Mutations in a minibinder modelled against a Bacteroidota mRNA interferase

Target, an mRNA interferase from Bacteroidota: MKYKQYDIWLADLNPTVGTEPGKTRPVVIIQTDLLNDTHLSTIVCPMTTNVKPEVEILRVHLKKSQLPKLSDILVDQLRAIDNKRFLKKMGRFTREQIIQLKENLKVILDL

Starting design, an 88-residue minibinder: MSVAEEIRRLLKSKKLRKKYARRRRKAIRKYRDQPPDPDDDPDDGPRSEARRELILMLILVRREGRKTGNPAARELEDVLEELIEELA

Modelled complex:
Amino acid sequence: MKYKQYDIWLADLNPTVGTEPGKTRPVVIIQTDLLNDTHLSTIVCPMTTNVKPEVEILRVHLKKSQLPKLSDILVDQLRAIDNKRFLKKMGRFTREQIIQLKENLKVILDL
Amino acid sequence: MSVAEEIRRLLKSKKLRKKYARRRRKAIRKYRDQPPDPDDDPDDGPRSEARRELILMLILVRREGRKTGNPAARELEDVLEELIEELA
Repeated sequence: MKYKQYDIWLADLNPTVGTEPGKTRPVVIIQTDLLNDTHLSTIVCPMTTNVKPEVEILRVHLKKSQLPKLSDILVDQLRAIDNKRFLKKMGRFTREQIIQLKENLKVILDL
Repeated sequence: MSVAEEIRRLLKSKKLRKKYARRRRKAIRKYRDQPPDPDDDPDDGPRSEARRELILMLILVRREGRKTGNPAARELEDVLEELIEELA
């Protein structure tokens, strides 16, 4: 399985529409591994280096040592992307980050 | 700590609600005077995301108050409403 849930990949998010986060940036895979072997698209959350520590529900904060720059996950910007957009695997979430992301997703999705 | 757990703790302790309010006001003041970074992602303003998160928190506190009948929920809603107005 190439694209595993909670792996961090560099992805090309261009072109975009409106306020969508664009650019080439890290994303975290949130799609279940039950789908990742067979689907041509993958549900992800993009990341930003424009960190806002006071935003704790709409964002999950990474530690500096995980990526070259301090980064936040934009939980409310989840989207499906074509697998062709993935460029390079960069890492993986910690268990604590997985727990936090799940809690924030439940809030955002009202689950 | 989950958002639900944080809300429950705040409903149990007036001391924690005061501490929460101080922390959030400090963060709001930091936003108020911060210029936008030209290299940032598109954003509808530095206050807007923080304000949207407080509105979401307010909704969640209201739900917890209705579910539990805890009168401290009204006090926490008042704090959140004041903070949201400060970001308007």

The site centred on a target loop running from Lys52 to Leu58, in which charged residues lay beside hydrophobic ones. The binder met this loop mainly with its second and third helices, and the third also reached target Arg59, Val107 and Asp110. All structures and binding effects described here were computed, and none is an experimental finding. Each variant was compared with the template, meaning the best design up to that point.

The variant p.Arg23Met/Asp41Tyr/Leu60Ala left predicted affinity about the same and was not kept. Binder residue 23 lost its salt bridge to target Glu56, and residue 60 its faint contact with target Val107. The pose shifted, the new loop tyrosine rested against target Gln77, and binder Asp37 and Asp39 engaged target Asn50 and Lys23, respectively. Gains and losses may have cancelled.

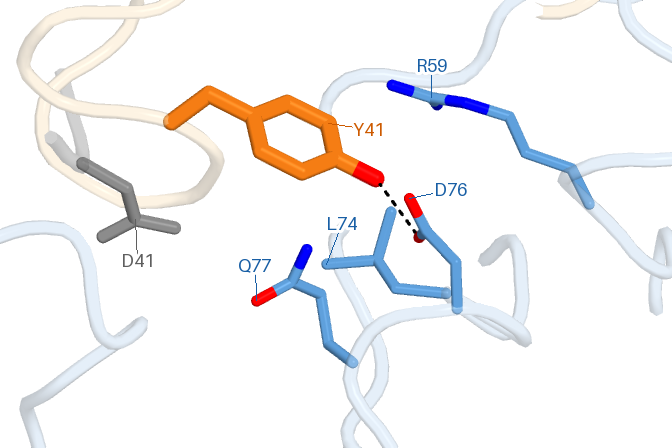
Close-up of p.Asp41Tyr near target Arg59, Leu74, Asp76 and Gln77, with the old binder laid onto the new pose, the old side chain gray, the new one orange and target residues blue. Each close-up shows one of several predicted models, with close polar atoms joined by dashes; the text counts only contacts that most of the models share.

The mutation p.Pro46Asn, in the third helix, was predicted to boost binding and entered the template. The proline had only grazed target Lys52, the asparagine made no lasting contact, and binder Glu49 lost its salt bridge to that lysine. The contacts therefore did not explain the gain.

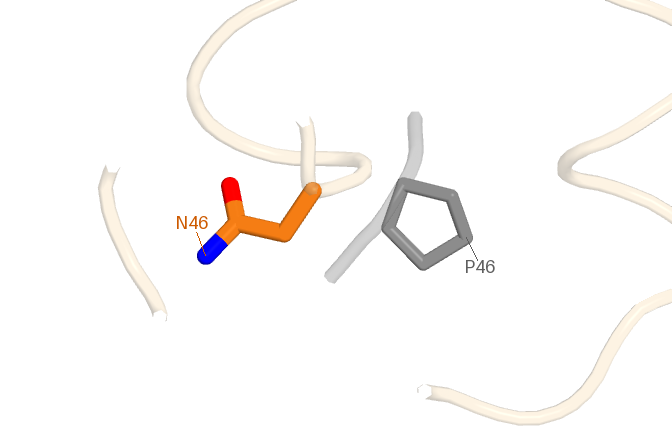
Close-up of p.Pro46Asn, with no target residue near enough to be drawn.

With p.Ala50Met, predicted binding was stronger, and this variant became the template. The alanine in the third helix had made no stable contact, whereas methionine lay against target Glu54, probably filling unused space. Binder Asn46 also gained a hydrogen bond to target Lys52, and binder Glu49 recovered its salt bridge there.

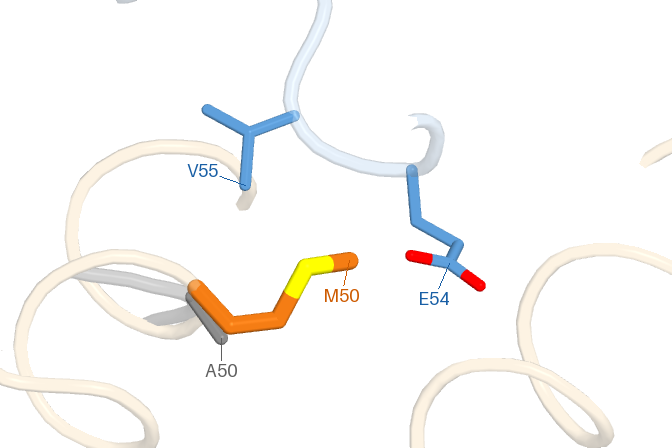
Close-up of p.Ala50Met with target Glu54 and Val55.

The variant p.Pro36Asp/Pro42Leu/Met57Arg was predicted to bind better, and all three mutations were carried forward. In the binder loop, residue 36 stayed clear of the target, while residue 42 moved from target Thr19 to the hydrophobic Leu74. In the third helix, residue 57 exchanged packing against target Ile57 for a salt bridge to target Glu56. Binder Asp40 also paired with target Lys23. The benefit could not be assigned to any one mutation.

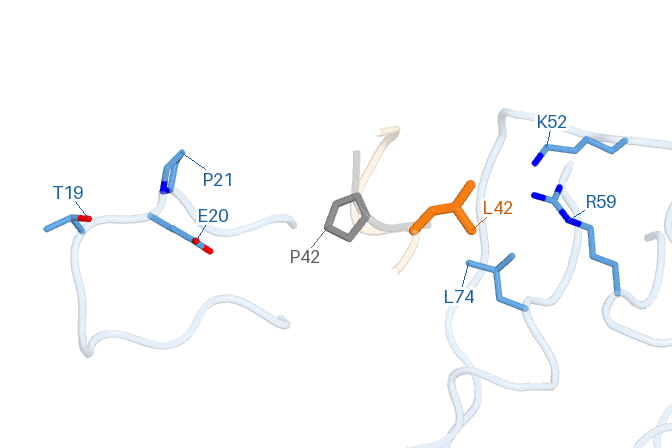
Close-up of p.Pro42Leu with target Thr19, Glu20, Pro21, Lys52, Arg59 and Leu74.

Predicted affinity was lower with p.Leu56Ala, and the template was retained. This third-helix leucine had covered target Ile57 and Leu58, but alanine reached only Ile57. Reduced hydrophobic burial was the likely cost, and new contacts elsewhere, including a salt bridge from binder Asp39 to target Lys52, did not make up for it.

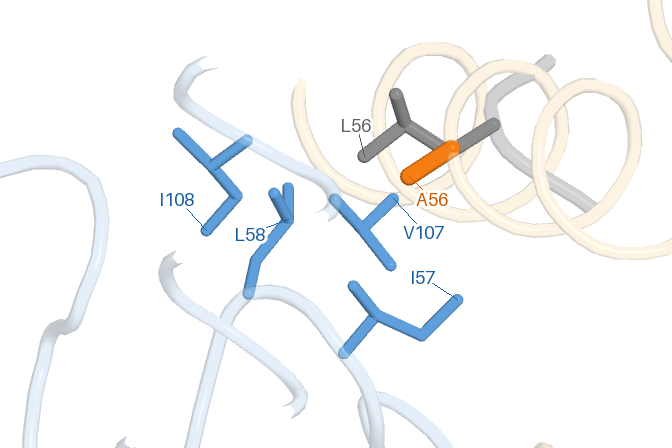
Close-up of p.Leu56Ala with target Ile57, Leu58, Val107 and Ile108.

The mutation p.Ile28Val was expected neither to help nor to hurt, and was set aside. Neither side chain at this second-helix position held a contact with the target. The salt bridge between binder Asp40 and target Lys23 disappeared, a sign that it might contribute little.

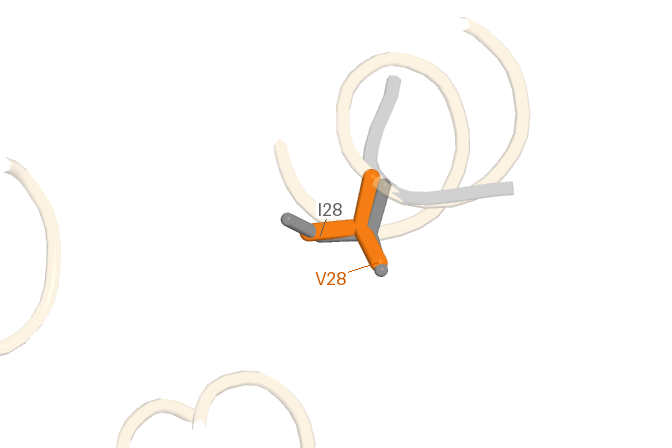
Close-up of p.Ile28Val, with no target residue within drawing range.

For p.Glu49Leu, predicted binding was essentially unchanged, so the template kept its glutamate. In the third helix, that residue had lain against target Val55 and formed a salt bridge with target Arg59. Leucine gave up the charge pair but packed against target Lys52, Val55 and Leu58, and binder Tyr31 also reached Val55. Broader nonpolar contact apparently compensated.

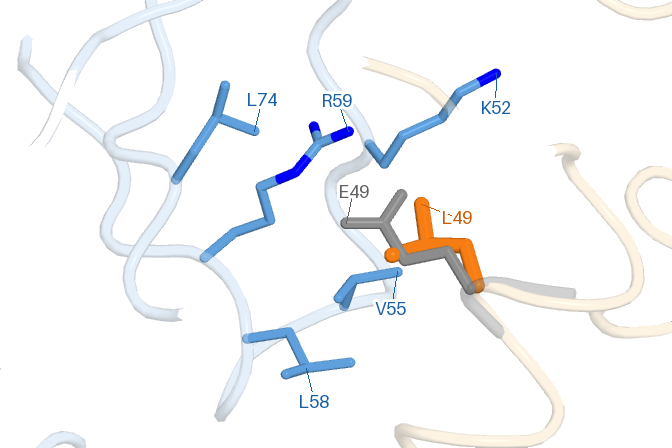
Close-up of p.Glu49Leu with target Lys52, Val55, Leu58, Arg59 and Leu74.

The variant p.Ala4Thr/Lys19Ala/Ala27Leu was predicted to bind about as well as the template and was not adopted. Binder Thr4, in the first helix, added a hydrogen bond to target Glu103. In the second helix, residue 19 remained out of contact, and Leu27 leaned on target Glu54 as the alanine had. Together, the extra bond and bulk brought no evident advantage.

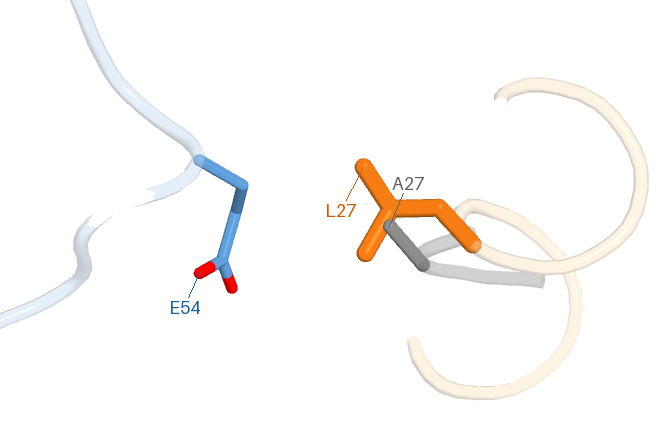
Close-up of p.Ala27Leu with target Glu54.

The mutation p.Arg57Asp was predicted to diminish binding and was discarded. The salt bridge from binder residue 57 to target Glu56 gave way to a marginal contact with target Ile57. Binder Arg24 also lost its salt bridge to Glu56, and binder Met50 its packing on target Glu54. A short, negative side chain was probably ill suited to this acidic stretch.

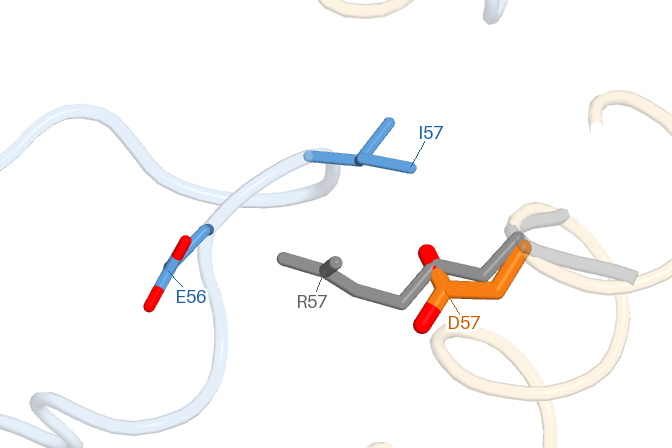
Close-up of p.Arg57Asp with target Glu56 and Ile57.

With p.Met50Phe, predicted binding was weaker, and methionine stayed. Both side chains packed against target Glu54, so that contact alone did not account for the difference. Since methionine had also outperformed alanine, the position may need a side chain that is long yet more pliable than an aromatic ring.

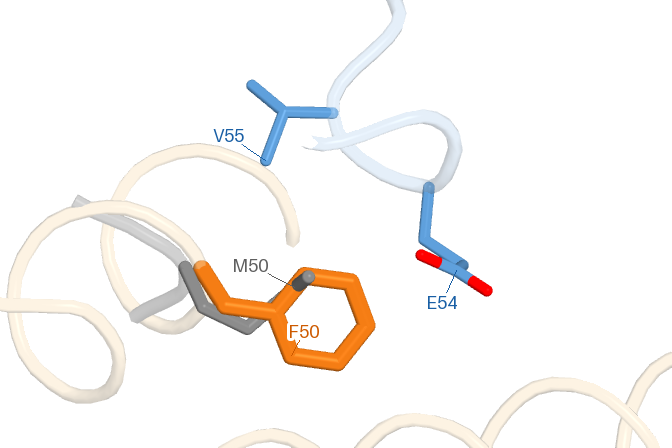
Close-up of p.Met50Phe with target Glu54 and Val55.

Predicted affinity was far lower with p.Glu49Asp, which was rejected. The aspartate formed salt bridges with target Lys52 and Arg59 but no longer packed against target Val55, and binder Glu53 came close to the like-charged target Glu56. Given that leucine had been tolerated, reach and contact with Val55 seemed to matter more here than negative charge.

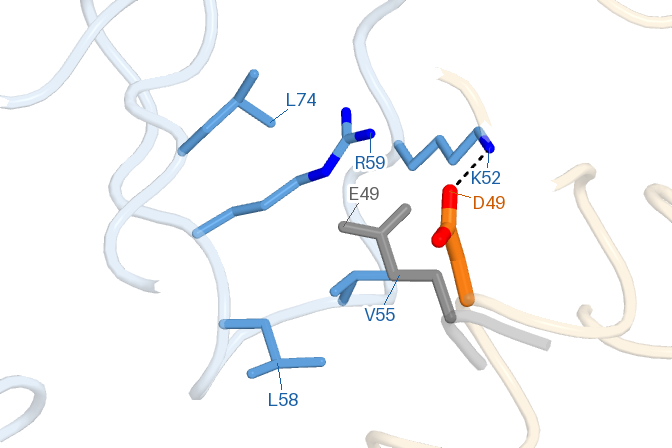
Close-up of p.Glu49Asp with target Lys52, Val55, Leu58, Arg59 and Leu74.

The mutation p.Leu56Asp was expected to hurt binding severely and was dropped. The complex could not be modelled reliably, so no new contacts could be read. Placing a carboxylate against target Ile57 and Leu58 would strip it of water without supplying a partner, which plausibly explained why it fared worse than alanine.

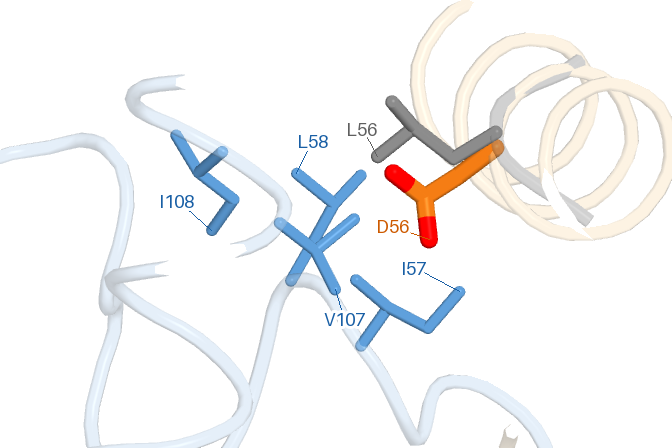
Close-up of p.Leu56Asp, laid onto the earlier design's pose, with target Ile57, Leu58, Val107 and Ile108.

With p.Asp40Ser, predicted affinity hardly moved, and the template stood. Serine at this loop position lost the salt bridge to target Lys23 and found no replacement. That bridge had also vanished in several earlier variants with differing outcomes, and it appeared dispensable.

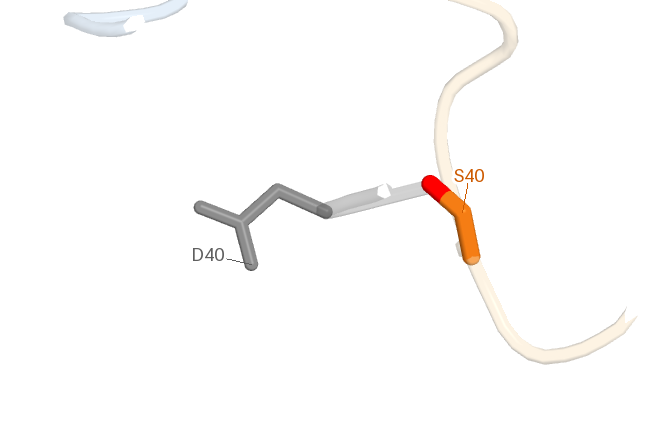
Close-up of p.Asp40Ser, with the old binder laid onto the new pose and no target residue close enough to appear.

The variant p.Asp41Gln/Glu49Val/Glu53Ile was predicted to bind far worse and was not retained. No dependable pose emerged. In the template, binder Asp41 had paired with target Arg25, and binder Glu49 with target Arg59. Binder Glu53, in the third helix, had lain along target Val55 to Ile57 and hydrogen bonded to the backbone of Glu56, Ile57 and Leu58. An isoleucine side chain cannot form such bonds, although the other mutations may have shared the blame.

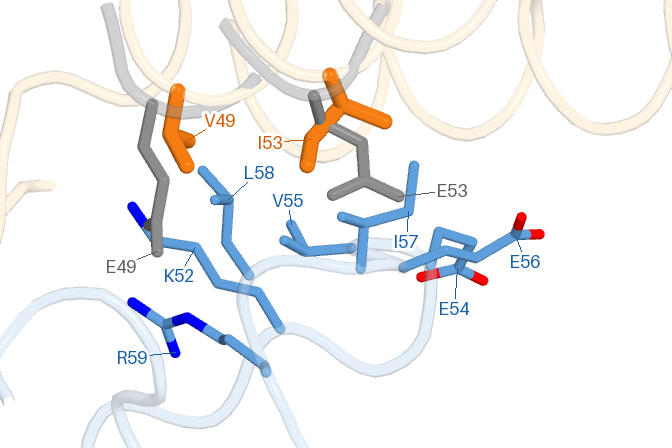
Close-up of p.Glu49Val/Glu53Ile with target Lys52 and Glu54 through Arg59.

Predicted binding was much weaker with p.Asp39Asn/Glu49Val/Glu53Lys, and the template again stayed. The binder's placement was too uncertain to show whether residue 39 kept its hydrogen bond to target Asn50. Lysine at binder position 53 could not accept hydrogen bonds from backbone amides as glutamate can. However, this variant shared p.Glu49Val with the previous one, so the cause was not isolated.

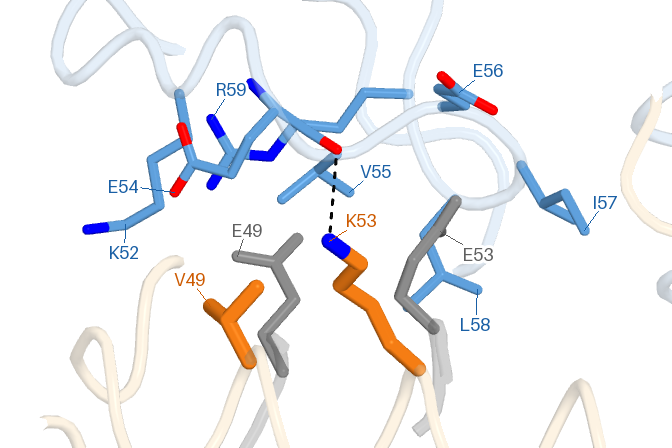
Close-up of p.Glu49Val/Glu53Lys with target Lys52 and Glu54 through Arg59.

The mutation p.Glu53Thr was predicted to diminish binding greatly and was not kept. Threonine still touched target Glu56 and bonded to its backbone, but lost the backbone bonds to target Ile57 and Leu58 and the packing on Val55 and Ile57. Binder Arg52 also lost its salt bridge to target Asp76. This single change suggested that glutamate's length and carboxylate anchored the helix to the target loop, consistent with the isoleucine and lysine variants.

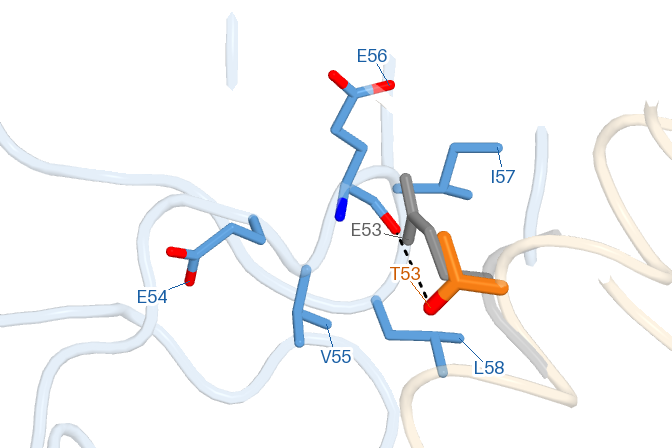
Close-up of p.Glu53Thr with target Glu54, Val55, Glu56, Ile57 and Leu58.

The best design overall carried p.Pro36Asp/Pro42Leu/Pro46Asn/Ala50Met/Met57Arg. It was predicted to bind far better than the starting design, and its interface was modelled with confidence.

Final design: MSVAEEIRRLLKSKKLRKKYARRRRKAIRKYRDQPDDPDDDLDDGNRSEMRRELILRLILVRREGRKTGNPAARELEDVLEELIEELA

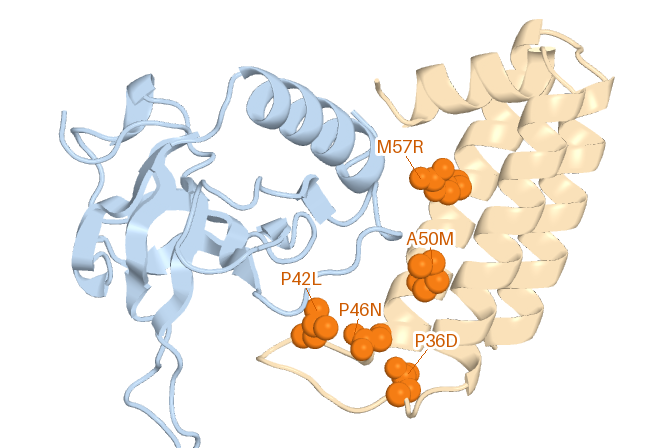
The whole final complex, with the target pale blue, the binder pale orange and side chains that differ from the start as orange spheres.

Overall, the predictions favored a binder whose third helix gripped both the backbone and the hydrophobic side chains of the target loop. They favored glutamate at binder position 53 for the backbone of target Glu56 to Leu58, and leucine at 56 to cover target Ile57 and Leu58. Binder position 49 needed a side chain able to pack on target Val55, either glutamate or leucine. Methionine suited position 50, beside target Glu54, and asparagine was preferred to proline at 46. Arginine at binder position 57, facing target Glu56, and leucine at 42, against target Leu74, were favored as part of a combined change.

The predictions argued against shortening binder residues 49, 53 or 56, placing aspartate at 56 or 57, and putting phenylalanine at 50. Salt bridges alone were a poor guide: the one to target Lys23 appeared optional, and those made by binder Asp49 did not offset its lost packing.